Engineer: The target is a Dabb family protein from an Actinomycetota bacterium: MITHVVMMKLHDPADRVEAATRLRSMQGQIPELLSVEVLIDSLGRDGCFDLVLRSTHTDEHGLIGYLEHPVHQELLAWLRPRLADRAVVDAQ

The starting binder is a nanobody: EVQLVESGGGLVQPGGSLRLSCAASGFDVFDAGMAWFRQAPGKEREGVSGIIRVLGRTYYADSVKGRFTISSDNAKNTVYLQMNSLRPEDTAVYYCARVKLTVSRLVSGLKPDYWGKGTLVTVSS

This is the structural model for those sequences.
């Protein structure tokens, strides 16, 4: 099982609730996405990212299948112009 | 429209360094596989290095390991190849490419789906 963790910095932090809603909505629409959790930064400290996604996948093929899935791609098309930065950790 | 624009090629003495840049548009380099390939006169195009940021992976051909470093700047949507300790056999046209996501750990497993126009690197002894 692979845990995929993505921290996201938005150009406009006011978008974080809509971004979280859209990210959470992928649950149940992508067979390769076993689970998804999204946490929103609530303290607003300088240097913090705005939200974090934690998703799980059976293996690396599953992670790639998720990344390439049309539902994820459509979400990413909305999200990408709003992203200022991303950081990724993949763990087993 | 996908575009890949290479720069930073030139003439350098053996043992010297160059930094190649590949400015991408029409997609986010974080979400794609990106690679450098090279073609020397009379040879087939070969993979040199790759980076897949969304999978946390970097790739190097054995011939360049320890001398070349691939990196990316997400804010500029740009991929770089730092080439140190250059040798005459590194002389080639270097191409930036977008590559499909893959489970392969080998540069030979990188499969391009889009190519830049290339930038010439000449290492003259």
């Amino acid at each position: 099982m692979i845990t995929h963790v993505v921290m996201m910095k938005l150009h406009d932090p006011a978008d974080r609730v809509e971004a979280a809603t859209r990210l959470r909505s992928m649950q149940g629409q992508i067979p390769e996405l076993l689970s998804v959790e999204v946490l929103i930064d609530s303290l607003g400290r300088d240097g913090c990212f705005d939200l974090v996604l934690r998703s799980t996948h059976t293996d690396e093929h599953g992670l790639i299948g998720y990344l390439e899935h049309p539902v994820h791609q459509e979400l990413l098309a909305w999200l990408r112009p709003r992203l200022a930065d991303r950081a990724v950790v993949d763990a087993q | 429209e996908v575009q890949l624009v290479e720069s930073g090629g030139g003439l350098v003495q053996p043992g010297g360094s160059l930094r190649l840049s590949c400015a991408a548009s029409g997609f986010d380099v974080f979400d794609a596989g990106m690679a450098w390939f090279r073609q020397a006169p009379g040879k087939e195009r070969e993979g040199v290095s790759g980076i897949i940021r969304v999978l946390g992976r970097t790739y190097y051909a054995d011939s360049v390991k320890g001398r070349f470093t691939i990196s990316s700047d997400n804010a500029k949507n740009t991929v770089y190849l730092q080439m140190n300790s250059l040798r005459p056999e590194d002389t080639a046209v270097y191409y930036c490419a977008r590559v499909k996501l893959t489970v392969s750990r080998l540069v030979s497993g990188l499969k391009p789906d889009y190519w830049g126009k290339g930038t010439l690197v000449t290492v003259s002894s």

Numbering each chain sequentially, where do they meet?

Analyst: All structures and binding outcomes here are computed, not measured. The binder's CDR1 loop faces target L76, R80, R86 and V88, a basic and nonpolar patch spanning helix and strand. CDR2 and CDR3 cover a helical stretch bearing target E60, H61, L63, I64 and L67.

Engineer: Is this binder improved by D28→E, R57→Q and L101→A?

Analyst: It appears not; predicted binding is far worse. Binder D28 forms a salt bridge with target R86, binder R57 forms one with target E60, and binder L101 rests on target I64 and L67. The swaps lengthen an acid, remove a charge and shrink a nonpolar side chain. No reliable pose results, and any of them could be responsible.

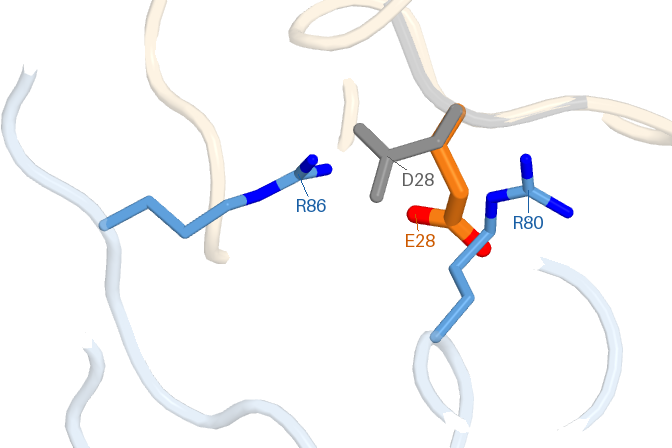
D28→E laid onto the earlier pose near target R80 and R86, with the old side chain gray, the new one orange and target residues blue. Here and below, any dashes link polar atoms that lie close in one sampled model; some don't hold up in repeat predictions, and the text doesn't count them.

Engineer: Does F30→T make the binder less effective?

Analyst: Yes, far less, by prediction. Binder F30 lies against target R86 and V88, and with threonine there is no convincing placement. This swap stands alone, suggesting that a small polar side chain cannot replace the ring's broad packing surface.

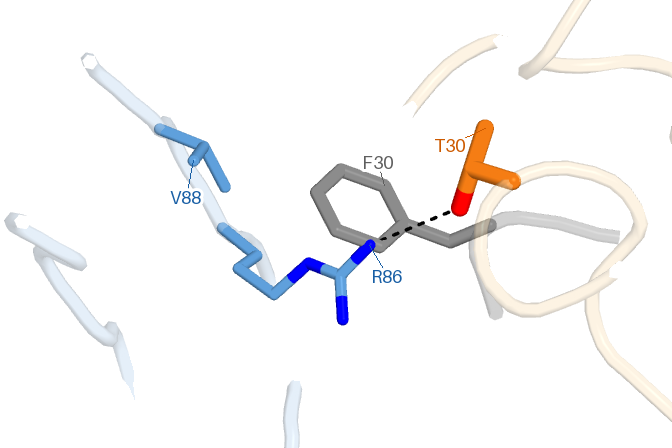
F30→T beside target R86 and V88.

Engineer: Tell me whether F30→R, L101→K and R105→N leave binding better or worse.

Analyst: Far worse in the prediction, with no dependable pose. Binder R30 would bring positive charge toward target R86, binder K101 would put charge against nonpolar target I64 and L67, and binder N105 cannot keep the salt bridge to target E60. Their effects cannot be separated.

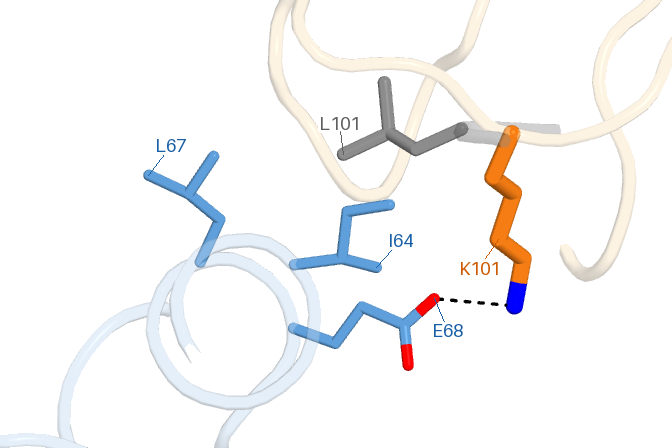
L101→K near target I64, L67 and E68.

Engineer: In which direction do R53→L, L55→N and V103→Y push binding?

Analyst: Sharply downward, as modelled. Binder R53 has no steady contact, but binder L55 covers target L63 and I64, and binder V103 meets target E60 and H61. Asparagine may be too polar or tyrosine too bulky, though the new pose is too uncertain to tell.

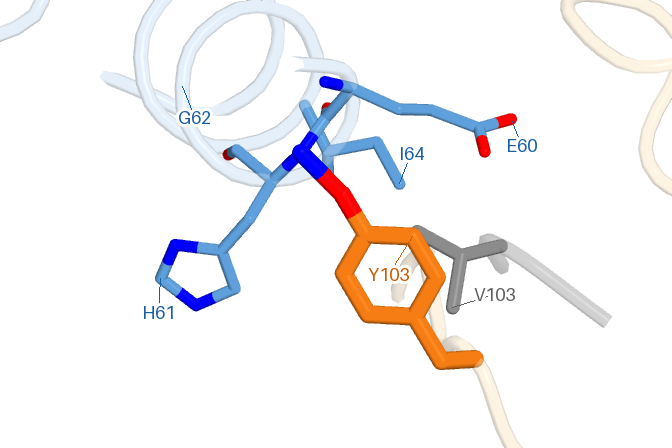
V103→Y near target E60, H61 and I64.

Engineer: Do F30→Q, R53→Q and L101→Y improve the binder?

Analyst: It appears not; predicted binding worsens, and the placement is unreliable. Glutamine removes the ring that meets target R86 and V88, while tyrosine needs more room than leucine beside target I64 and L67. Either could matter, as could the swap at binder position 53.

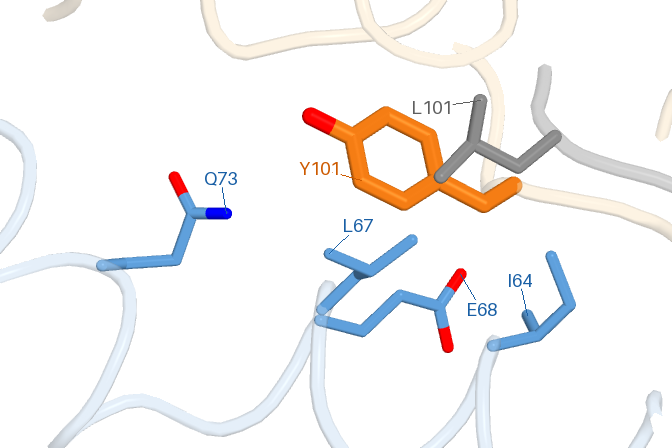
L101→Y near target I64, L67, E68 and Q73.

Engineer: Do R53→H, T102→N and V103→I render it less effective?

Analyst: Yes, it is predicted to be much less effective. Binder R53 lacks a steady partner, binder T102 only grazes target I64, and isoleucine adds just one carbon beside target E60 and H61. These contacts do not explain why the variant has no trustworthy pose.

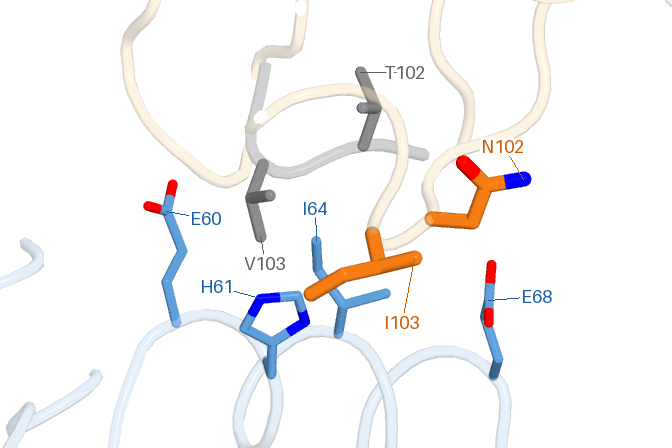
V103→I and T102→N laid onto the earlier pose near target E60, H61, I64 and E68.

Engineer: Is binding better or worse with D28→S, L55→Y and L101→G?

Analyst: Far worse, as computed, with no clear docking position. Serine gives up the charge that pairs with target R86, tyrosine may crowd target L63 and I64, and glycine leaves no side chain to cover target I64 and L67.

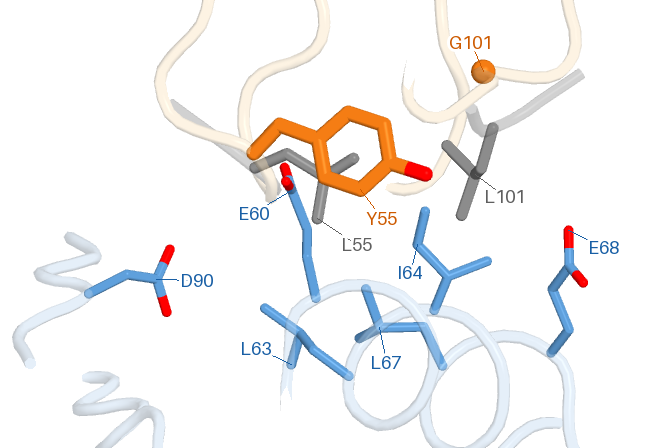
L55→Y and L101→G laid onto the earlier pose near target L63, I64 and L67.

Engineer: Which way do F30→R, D31→E and R53→L move binding?

Analyst: Steeply downward in the prediction. Binder D31 touches target L76 and pairs with target R80 and R86. Glutamate keeps that charge but changes its reach, while binder R30 might repel those same arginines. Without a credible new pose, the cause stays open.

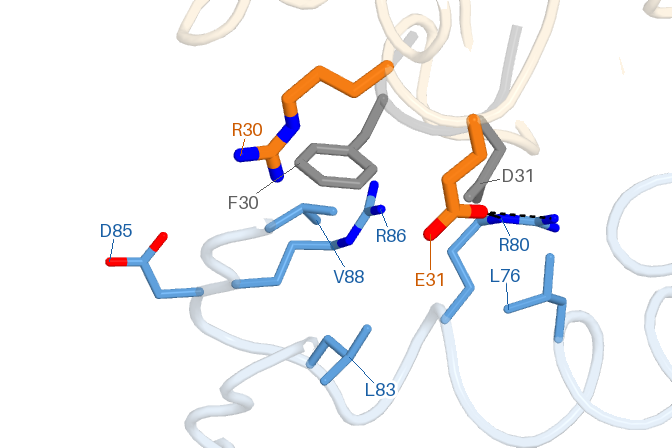
D31→E and F30→R near target L76, R80, R86 and V88.

Engineer: Is the binder improved by D31→G, V54→I and L106→S?

Analyst: It appears so; predicted binding is better, and all three swaps carry forward in the best design so far. Binder G31 trades the aspartate's packing and salt bridges for a backbone hydrogen bond to target Q73. Binder I54 still meets target L67, and binder position 106 has no steady contact before or after.

The pose shifts. Binder F30 leaves target V88 and gains target L76 and R80, while the backbone of binder L101 hydrogen-bonds to target E68. Binder D28 loses its bridge to target R86, and binder L55 loses target L63. The new contacts may outweigh the losses, but no single swap can be credited.

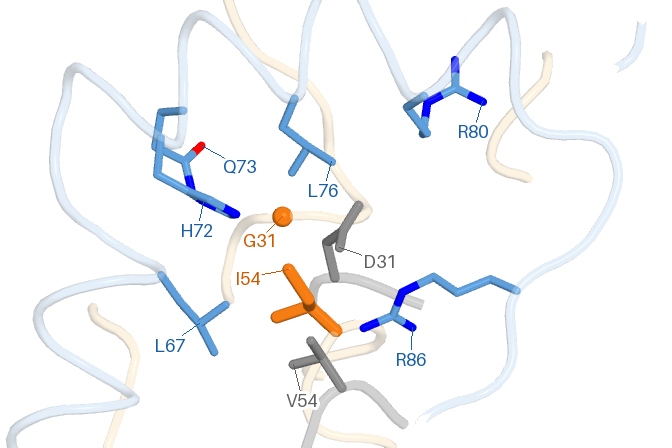
V54→I and D31→G near target L67, Q73, L76, R80 and R86.

Engineer: Do L55→M, R57→K and V103→P make that design less effective?

Analyst: Yes, far less, as modelled. Beforehand, binder L55 touches target I64, binder R57 pairs with target E60, and binder V103 meets target E60, H61 and I64. Methionine stays nonpolar, lysine stays positive and proline restricts the backbone. The variant cannot be placed reliably, and the contacts single out no cause.

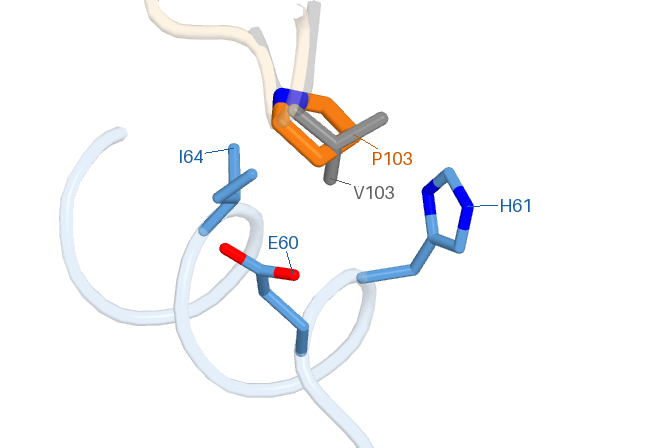
V103→P near target E60, H61 and I64.

Engineer: Tell me how F30→Y, L55→P and T102→F compare with the best design so far.

Analyst: Predicted binding is far worse, and the pose is unresolved. Tyrosine adds a hydroxyl to the ring lying against target L76, R80 and R86. Proline may distort CDR2 where it meets target I64, and phenylalanine adds bulk where threonine only brushes that residue.

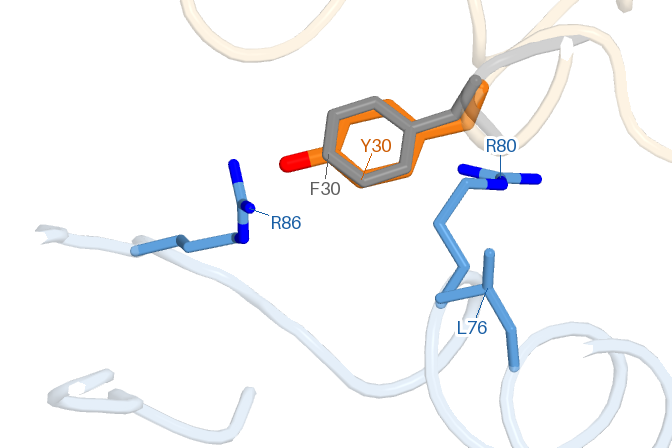
F30→Y laid onto the earlier pose near target L76, R80 and R86.

Engineer: In which direction does V103→P alone push binding?

Analyst: Nowhere; predicted binding stays about level, so valine is kept. Binder P103 retains target E60 and H61 but loses target I64, suggesting that contact is dispensable. Proline alone therefore does not explain the drop when it accompanies L55→M and R57→K.

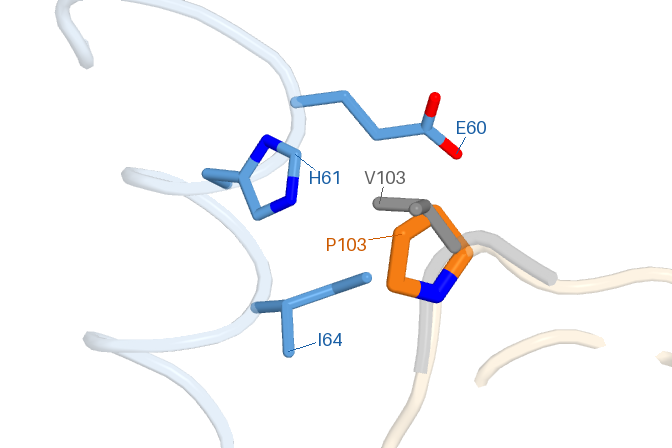
V103→P beside target E60, H61 and I64.

Engineer: Do F30→K, I54→A and L55→I improve things?

Analyst: It appears not; computed binding is much worse, with no settled pose. Lysine puts a positive charge where the ring meets target R80 and R86. Alanine offers less surface to target L67, and isoleucine changes the branching beside target I64. Repulsion and poorer packing are both plausible.

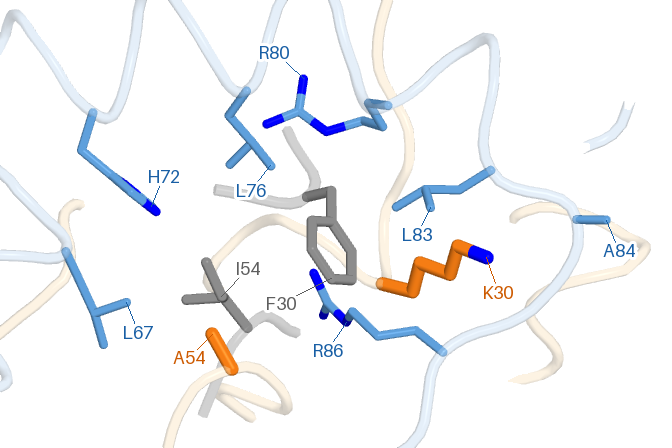
I54→A and F30→K near target L67, L76, R80 and R86.

Engineer: Do G31→D, R57→K and R105→E render the binder less effective?

Analyst: No, more effective by prediction, making this the best design so far. Binder D31 replaces the hydrogen bond to target Q73 with packing against target L76 and salt bridges to target R80 and R86. Binder K57 keeps the bridge to target E60. Binder R105 only skims that acid, and E105 now puts a like charge near it, which would normally be unfavorable.

The pose shifts again. Binder D28 regains its bridge to target R86, binder F30 returns to target V88 from L76 and R80, and binder I54 reaches target H4. Binder L101 loses its hydrogen bond to target E68. The restored salt bridges may drive the gain, but the swaps are not isolated.

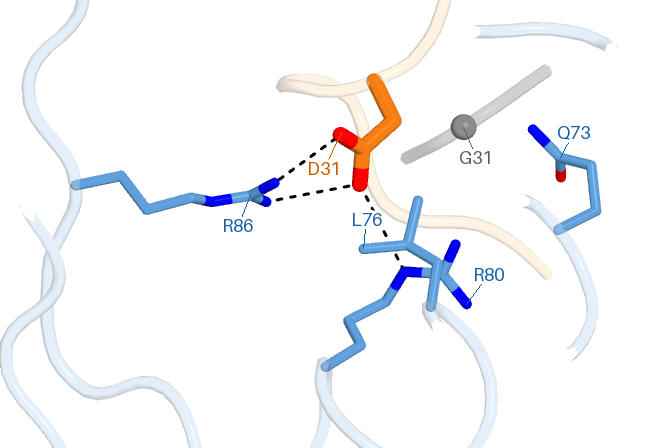
G31→D near target Q73, L76, R80 and R86.

Engineer: Do D28→E, L55→F and T102→V leave binding better or worse?

Analyst: Far worse, as predicted, with no reliable placement. Binder L55 now sits against target L63, I64 and L67, where a rigid ring may not fit. The longer acid could misalign with target R80 and R86, and valine removes a hydroxyl from a residue lightly touching target E60 and I64.

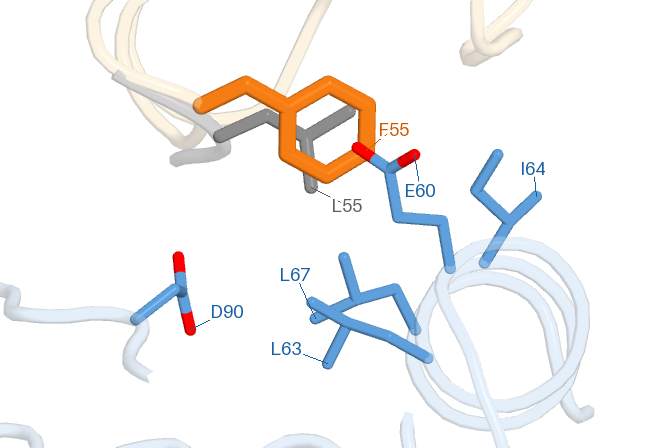
L55→F near target E60, L63, I64 and L67.

Engineer: Which way does L55→M alone push binding?

Analyst: Upward in the prediction, and the swap is kept. Binder M55 retains leucine's contacts with target L63, I64 and L67 and also reaches target E60. Its longer, flexible, unbranched side chain probably follows this helical surface more closely.

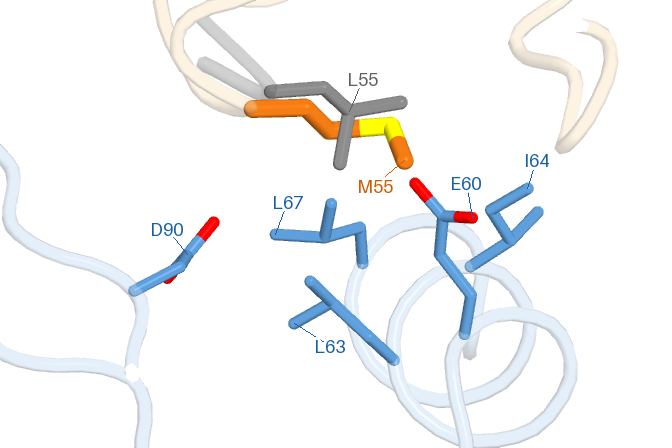
L55→M near target E60, L63, I64 and L67.

Engineer: Which design is best overall?

Analyst: That last variant, whose predicted binding is far better than the start's and whose modelled interface is confident. It carries V54→I, L55→M, R57→K, R105→E and L106→S: EVQLVESGGGLVQPGGSLRLSCAASGFDVFDAGMAWFRQAPGKEREGVSGIIRIMGKTYYADSVKGRFTISSDNAKNTVYLQMNSLRPEDTAVYYCARVKLTVSESVSGLKPDYWGKGTLVTVSS

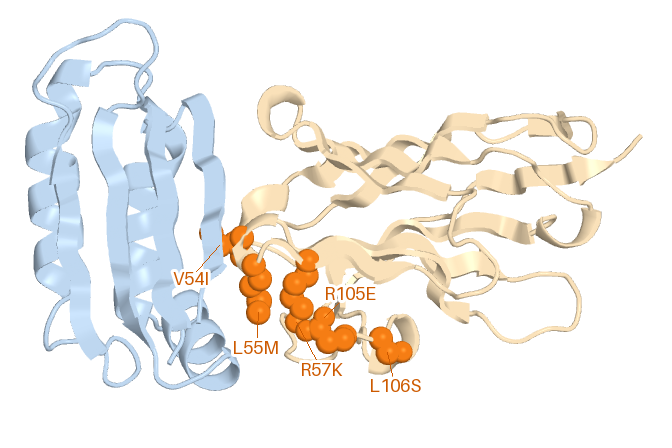
The final complex, with the target pale blue, the binder pale orange and side chains that differ from the start as orange spheres.

Engineer: What does this target want from a binder?

Analyst: The predictions favor aspartates at binder positions 28 and 31 facing target R80 and R86, although G31 works in a shifted pose. Between them, they favor binder F30 against target R86 and V88. Along target L63, I64 and L67, they favor nonpolar binder I54, M55 and L101, with methionine the only gain shown by a lone swap. Binder position 57 supplies a positive charge for target E60, and position 103 accepts valine or proline. Binder E105 and S106 have no demonstrated benefit of their own.

The predictions argue most directly against replacing binder F30, since every variant that does so fares worse. Shrinking or charging binder L101 and putting an aromatic ring at binder position 55 also look risky, though that evidence comes only from combined swaps.